The target was a bacterial protein containing a cupin type-2 domain, a compact fold built from β-strands, and the binder was a nanobody.

Target sequence: MKLFDLQEFAKFGSDKPFRELLFDSPNLRVLNFNFEPGQEMPVHSHPGDSEVALLILEGEGMFTGGAQDVPARAGVLQIMPVSQPHGLKAKTRLRLLVFIAPTL

Starting nanobody: QVQLVETGGGLVQAGGSLRLSCATSGFDLDDYIMGWYRQAPGKERELVASIANEDMTRYADSVKGRFTISRDNAKNTISLEMNSLKPDDTAVYYCNIIDAFGIGPSNWGQGTQVTVSS

Predicted structure:
């Protein structure tokens, strides 16, 4: 059993988003990304059958990559196949938790 | 073209040290989390250490305090310093990209064999 206190990961990068790999196994990958205003996760996709979940822990922004941008705020969870284009733009300081299953 | 080449493995007695190196090309190390993995015979590949941009490192409990991951962006290398080696550390060691924003190369290299004798 692994226990993580995400308050310990409330760090931010000045040039690029802060990023940290919390957990990686064949069945599950968990990452944390934190954004300053204006930083973004560019729209991208991955080959394969895995699914990705994006959970906003704090802040506001927009989920990108679909037909329309979708508001992203604390408590919002987006889930899609990794092959579907996905991205994120931060409007405020934003903390993001990412799950991928199974691991690519 | 992304390439990852592992070197530095070998045969060492228990208690000894080795330094592994991962030569990278075709991408910017600051854009990715990099990891060292190992695979012992009959076991699944496991992450032993990771390093993110600037300074953030994590280690598997089994190697914490004995292994140190580092990177040198000017030389495009990721290193794993392994101290106090145990027979249980015997495995093929691989480096690879770990990033949810983009799949780095899905190809695993040949790796580098580490054998720790008692």
């Amino acid at each position: 059993m692994k226990l993580f206190d995400l308050q310990e990961f409330a760090k931010f990068g000045s040039d690029k988003p802060f990023r940290e790999l919390l957990f990686d196994s064949p069945n599950l990958r968990v990452l944390n990304f934190n954004f300053e205003p204006g930083q973004e996760m560019p729209v991208h996709s991955h080959p394969g059958d895995s699914e990705v979940a994006l959970l906003i822990l704090e802040g506001e922004g927009m989920f990108t990559g679909g037909a329309q941008d979708v508001p992203a705020r604390a408590g919002v969870l987006q889930i899609m196949p990794v092959s579907q284009p996905h991205g994120l733009k931060a409007k405020t300081r934003l903390r993001l938790l990412v799950f991928i299953a199974p691991t690519l | 073209q992304v390439q990852l080449v592992e070197t530095g493995g070998g045969l060492v007695q228990a208690g000894g040290s080795l330094r592994l190196s991962c030569a990278t090309s075709g991408f910017d190390l600051d854009d990715y989390i990099m990891g060292w993995y190992r695979q012992a015979p009959g076991k699944e590949r496991e992450l032993v250490a990771s390093i993110a941009n600037e300074d953030m490192t994590r280690y598997a409990d089994s190697v914490k305090g004995r292994f140190t991951i580092s990177r040198d962006n000017a030389k495009n290398t990721i290193s794993l310093e392994m101290n106090s080696l145990k027979p249980d550390d015997t495995a093929v060691y691989y480096c690879n990209i770990i990033d949810a924003f983009g799949i780095g190369p899905s190809n695993w290299g040949q790796g580098t064999q580490v054998t720790v004798s008692s």

The site ran along the target strand from F18 to D24, took in R29, L31, F33 and M41 on other strands, and was bordered by loops bearing K16, P42, H44 and H46. The nanobody met it with all three CDRs and part of its framework. Residues are numbered sequentially along each chain, with no antibody scheme. All structures were modelled, and the effects on binding were predicted from those models rather than measured. Each trial mutated the current lead, the best nanobody so far, and was compared with it.

The first trial, I33R in CDR1, made predicted binding much weaker. The isoleucine had rested against target R19, E20 and L21, and with arginine there the nanobody could not be placed reliably. A long, positive side chain probably suited neither the nonpolar L21 nor the like-charged R19.

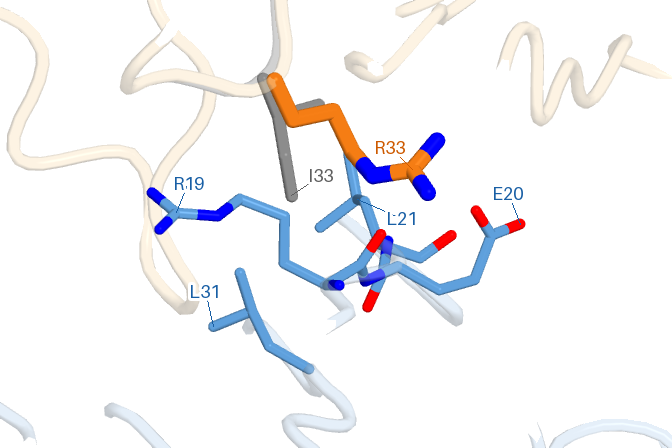
I33R beside target R19, E20, L21 and L31, with the old side chain gray, the new one orange and target residues blue. Here and below, any dashes link polar atoms that lie close in one sampled model; the discussion ignores those that don't recur across predictions.

With Y32L+S50G, predicted affinity fell. Y32 in CDR1 had only grazed target R19, and S50 in CDR2 had only grazed L21. Such light contacts did not explain the result, and the variant's position on the target was too uncertain to show which mutation mattered.

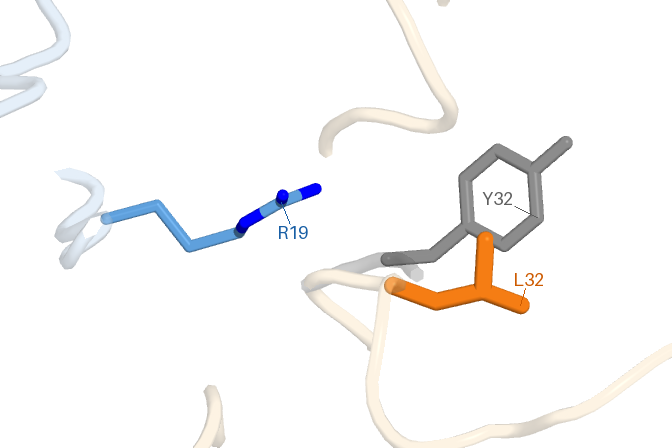
Y32L near target R19.

I33R+F101L came out far behind in the prediction, again without a dependable binding mode. F101 in CDR3 had lain against target F33, M41 and H44. Since I33R alone had already caused a large drop, little could be learned about the leucine.

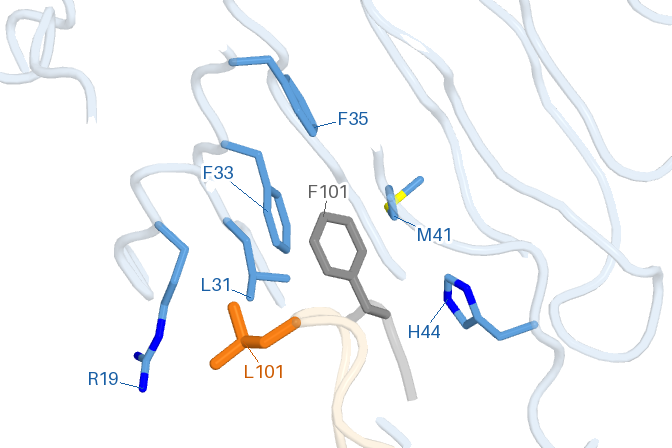
F101L among target R19, F33, M41 and H44.

G102T in CDR3 left predicted binding essentially unchanged. The glycine had brushed target H46, and the threonine brushed P42 and H44 instead. This position apparently had room for a small side chain but offered it little to hold, and the starting design remained the current lead.

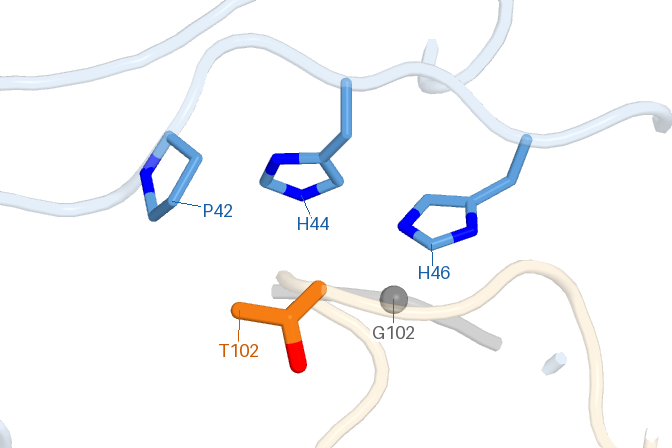
G102T near target P42, H44 and H46.

Y32A+F101Y+G102P also came out about level in the prediction and was not kept. A32 skimmed target R19 as the tyrosine had, and P102 made no lasting contact. The ring of Y101 stayed on target H44, exchanging F33 and M41 for P42. Nanobody D31 gained a salt bridge to target R19 while I33 lost touch with L21, so gains and losses may have cancelled.

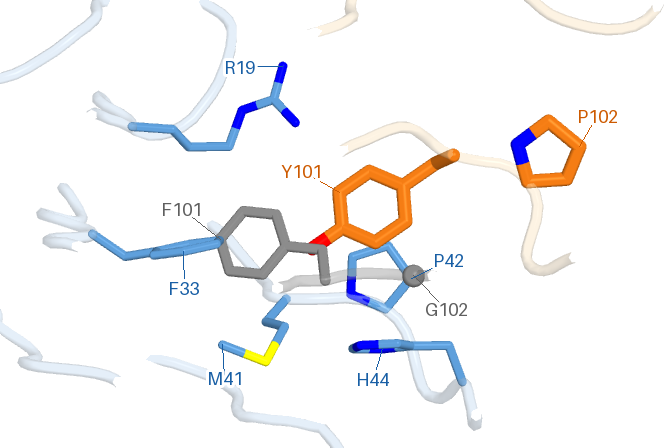
F101Y and G102P near target F33, M41, P42 and H44.

Predicted binding was improved by M56S+A100F+N101's introduction through F101N. In CDR3, the small A100 had reached only target L31, whereas F100 spread across P17, R19, F33 and P42. N101 retained only target H44, and S56 in CDR2 kept F18 but gave up K11. The new ring plausibly repaid those losses by covering prolines and an aromatic side chain, although the mutations were not tested separately. All three entered the current lead.

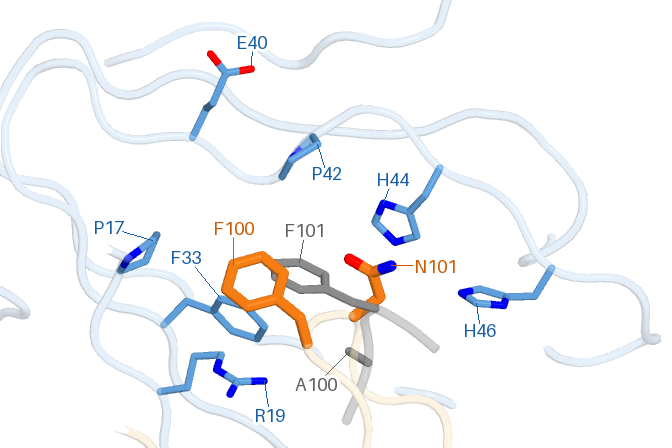
A100F and F101N among target P17, R19, F33, P42 and H44.

I33L+N53I gave weaker predicted binding. L33 covered target R19, E20 and L21, much as isoleucine had. In CDR2, however, N53 had hydrogen-bonded to the backbone of target P17, which an isoleucine side chain cannot do, and neighbouring E54 lost its hydrogen bonds to target S14. The loss of these polar links was the likelier cause.

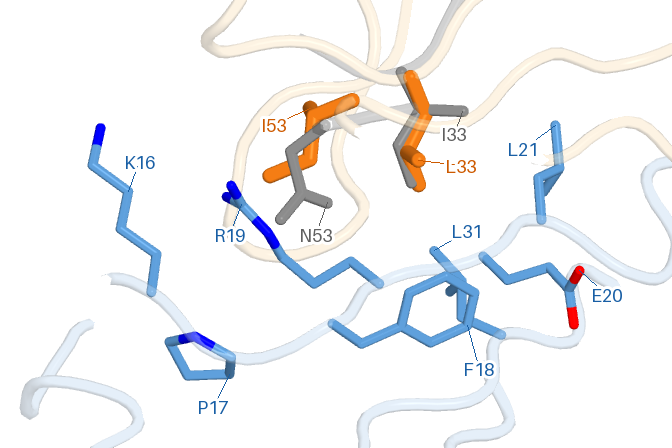
I33L and N53I along target P17, R19, E20 and L21.

Predicted affinity fell with I33Q. The glutamine gave up target R19, lay against E20 and L21, and formed a hydrogen bond to the L21 backbone. The nanobody shifted, however, pulling framework Y37 off target D24 and framework L47 off L21. The new bond seemingly did not pay for the disturbed fit.

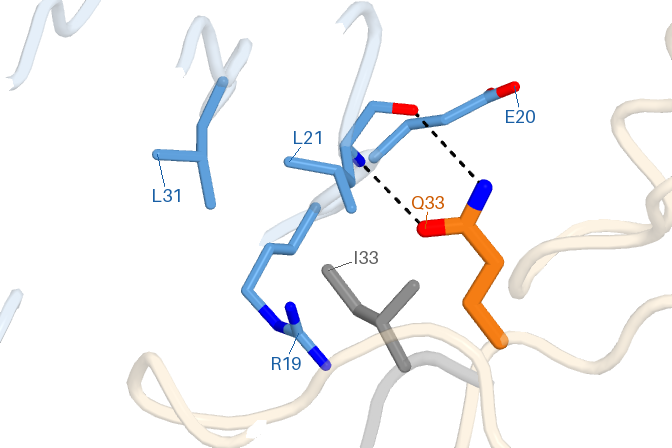
I33Q beside target R19, E20 and L21.

I98L+N101F, both in CDR3, made predicted binding stronger. L98 met the same target residues as the isoleucine, L21 and R29. The restored F101 extended the asparagine's contact with target H44 to M41 and P42, so rings at 100 and 101 now covered adjoining, largely nonpolar surface. That was the more visible gain, though the leucine may have contributed. Both were carried forward.

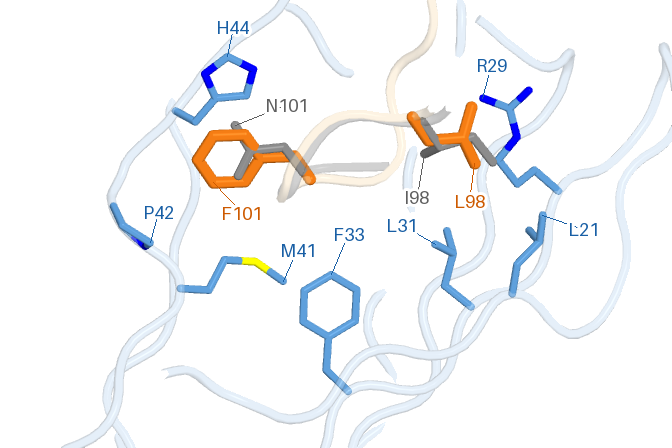
I98L and N101F with target L21, R29, M41, P42 and H44.

F101I+G104R made little difference to predicted affinity and was not adopted. I101 held target H44 but let go of M41 and P42. In place of a glycine that had scarcely met the target, R104 in CDR3 formed a salt bridge with target D24 while approaching the positive R29. The bridge may have offset both the repulsion and the smaller nonpolar contact.

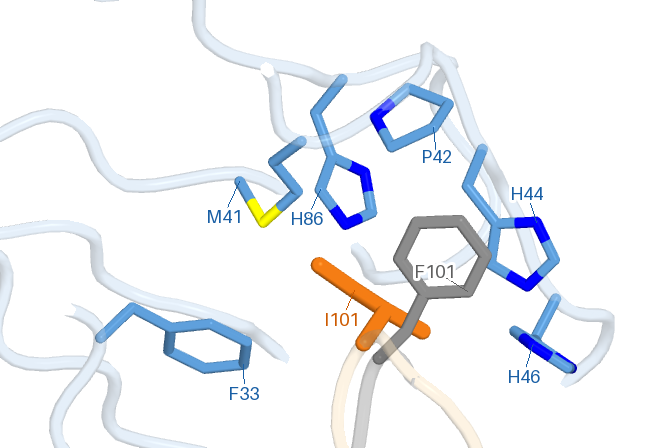
F101I near target M41, P42 and H44.

I33N sharply reduced predicted binding. The isoleucine had been seated on target R19 and L21, and the asparagine variant had no trustworthy placement. As with arginine and glutamine, a polar group seemed a poor substitute for hydrocarbon over this part of the strand.

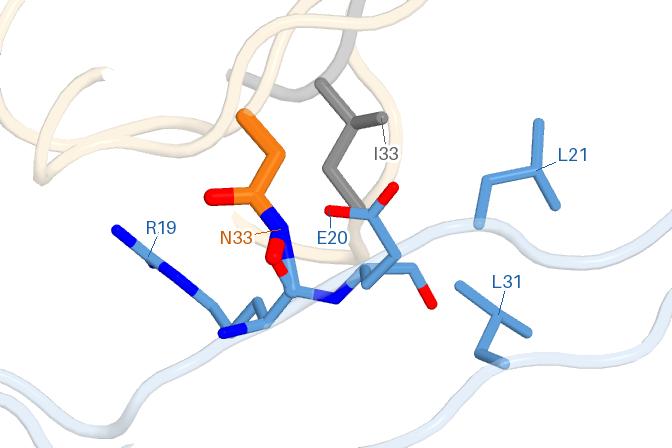
I33N beside target R19, E20 and L21.

Predicted binding was far weaker with D31G+E54K. D31 in CDR1 had formed a salt bridge with target K16 and a backbone hydrogen bond to R19, while E54 had bonded to the backbone of target S14. The variant's orientation was uncertain, but removing two acids and adding a lysine probably worked against a region bearing K16 and R19.

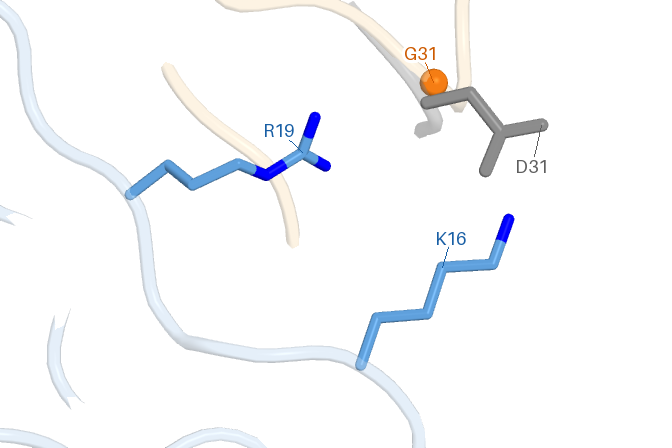
D31G near target K16 and R19.

L98I+F100V+G104M lowered predicted affinity steeply. Where F100 had spanned target P17, R19, F33, M41 and P42, valine reached only F33. I98 kept target L21 but lost R29, and M104 found no stable partner. Nanobody I103 also left target H46. Removing the ring at 100 was the most conspicuous loss, though its share could not be separated.

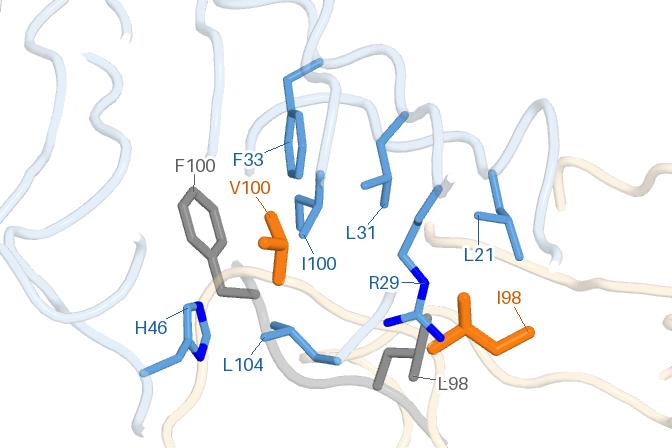
F100V and L98I with target L21, R29, L31 and F33.

A52S in CDR2 came out ahead in the prediction. The alanine had merely skirted target R19 and E20, whereas serine settled against F18 and E20. Next door, N53 gained a backbone-to-backbone hydrogen bond with target R19, and D31 gained a salt bridge to that arginine, although D30 lost its bond there. The slightly larger, polar side chain appeared to seat CDR2 better along the strand, and it joined the current lead.

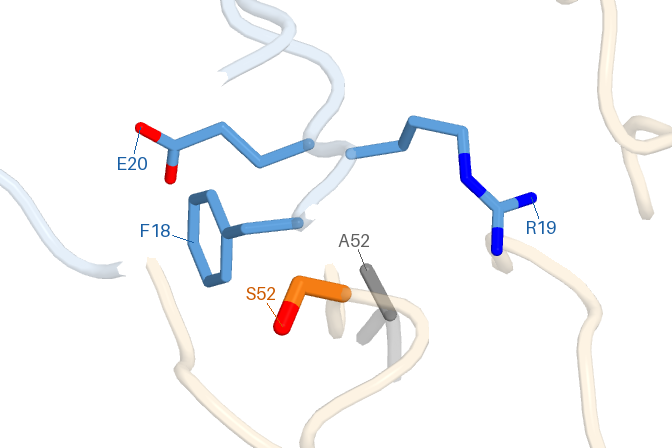
A52S against target F18, R19 and E20.

Predicted binding was reduced by N53V+G104L. The asparagine had hydrogen-bonded to the backbone of target P17 and R19, but valine only grazed R19, and nanobody S52 came away from F18 and E20. The new leucine did reach the target's own L104. As with N53I, a branched hydrocarbon probably could not serve backbone groups needing a polar partner.

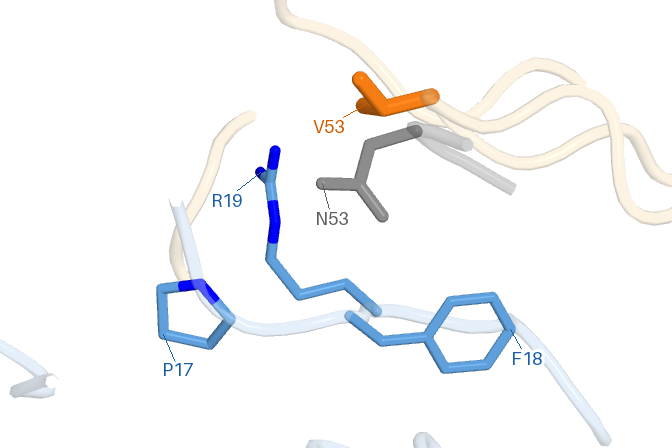
N53V beside target P17, F18 and R19.

D31N+I33L+L98I came out behind in the prediction. N31 preserved the backbone hydrogen bond to target R19 but, being neutral, lost the salt bridges to K16 and R19. L33 matched the isoleucine's contacts, while I98 sat only loosely on target L21 and R29. Both the missing charge and the looser fit could have contributed.

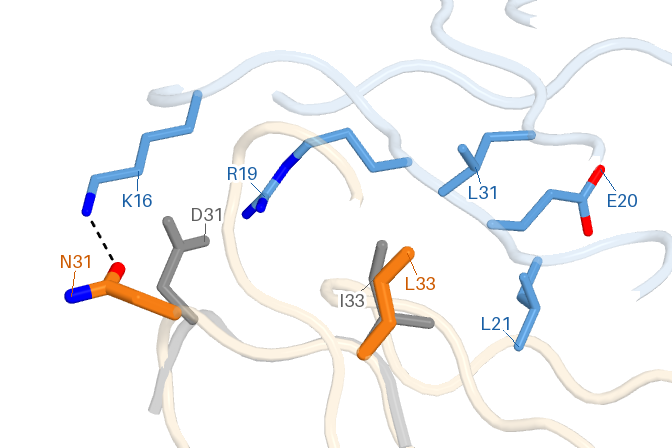
D31N and I33L with target K16, R19, E20 and L21.

With S52G, predicted affinity fell. Glycine lost the serine's contacts with target F18 and E20 and only brushed R19. The D31 salt bridge and the N53 backbone pairing with target R19, both of which had arrived with serine, disappeared, supporting the idea that S52 positioned the residues around it.

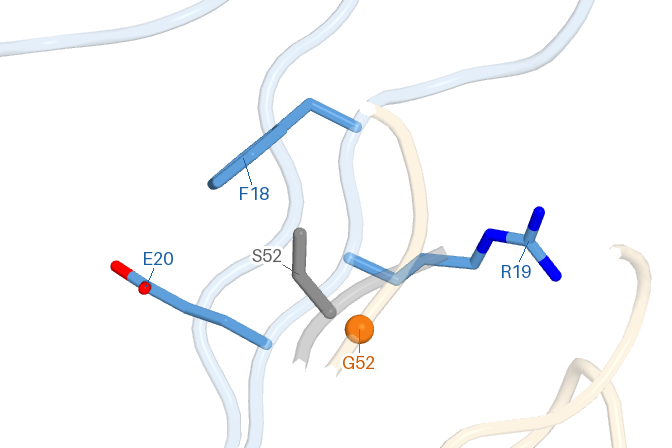
S52G beside target F18, R19 and E20.

D31W+E54Q made predicted binding much weaker. W31 still leaned on target K16 and kept the backbone bond to R19, but could form salt bridges with neither. Q54 retained target F18 and lost G13, and nanobody N53 lost its backbone pairing with R19. Preserving contact evidently was not enough, probably because two negative charges had left a positive neighbourhood.

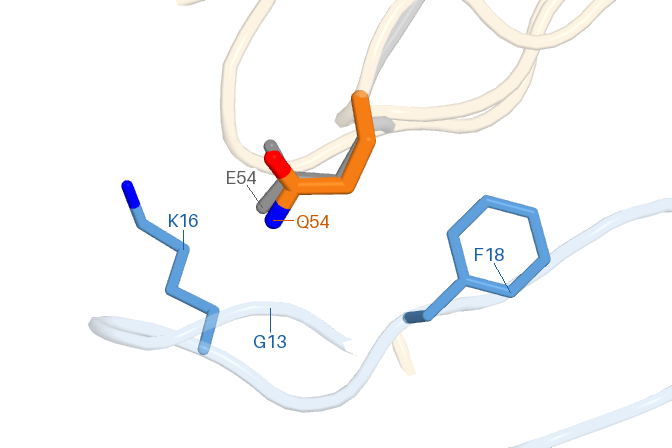
E54Q near target G13, K16 and F18.

Predicted affinity dropped steeply with S50W+F101L+G104W. W50 kept the serine's hydrogen bond to the target L21 backbone and added one to E20, and L101 traded target H44 for R19. W104 reached target H46, V82, I100 and L104, well beyond the glycine's range. Yet the nanobody shifted, and its D31 lost the bridge to target R19, L47 left F23, and S52 left F18. The bulky rings may have won their contacts by displacing a better overall fit.

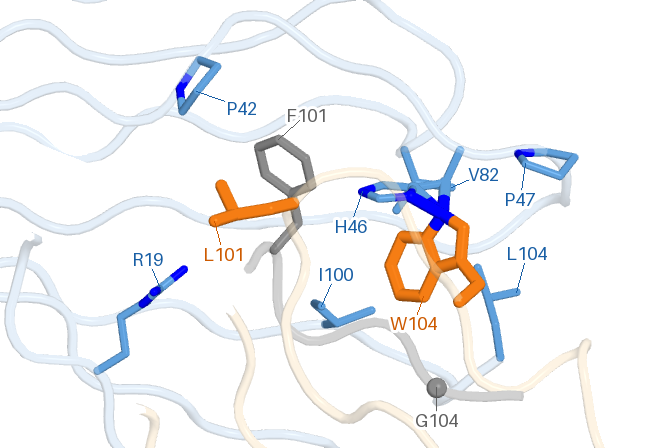
F101L and G104W with target R19, P42, H46, V82, I100 and L104.

The best design was the lead established by A52S. It differed from the start by A52S+M56S+I98L+A100F, with F101 restored, and had much stronger predicted binding and a confidently modelled interface.

Final nanobody: QVQLVETGGGLVQAGGSLRLSCATSGFDLDDYIMGWYRQAPGKERELVASISNEDSTRYADSVKGRFTISRDNAKNTISLEMNSLKPDDTAVYYCNILDFFGIGPSNWGQGTQVTVSS

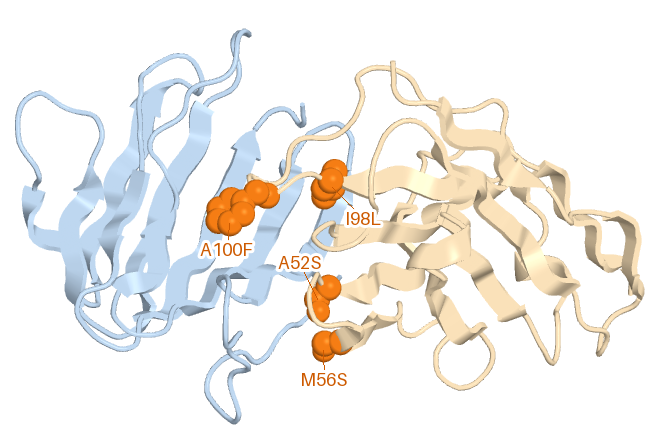
The final complex, with the target pale blue, the nanobody pale orange and side chains differing from the start as orange spheres.

The predictions favored a binder that followed the target strand around R19 and L21 with well-matched side chains. That meant a nonpolar isoleucine at 33, an acidic D31 facing target K16 and R19, a small polar serine at 52, and an N53 able to hydrogen-bond to the target backbone. In CDR3 they favored phenylalanine at 100 over target P17, R19, F33, M41 and P42, with leucine at 98 against L21 and R29. A second ring at 101 suited target M41, P42 and H44, though that position was more forgiving. Nanobody Y37, L47 and R58 completed the interface at target D24, L21 and E20, respectively, but were never varied.

The clearest things to avoid, by these predictions, were polar or charged residues at 33 and a retreat to alanine or glycine at 52. Evidence from combined mutations also argued against removing the acids at 31 and 54, making 53 nonpolar, shrinking 100, or adding tryptophans at 50 and 104 together.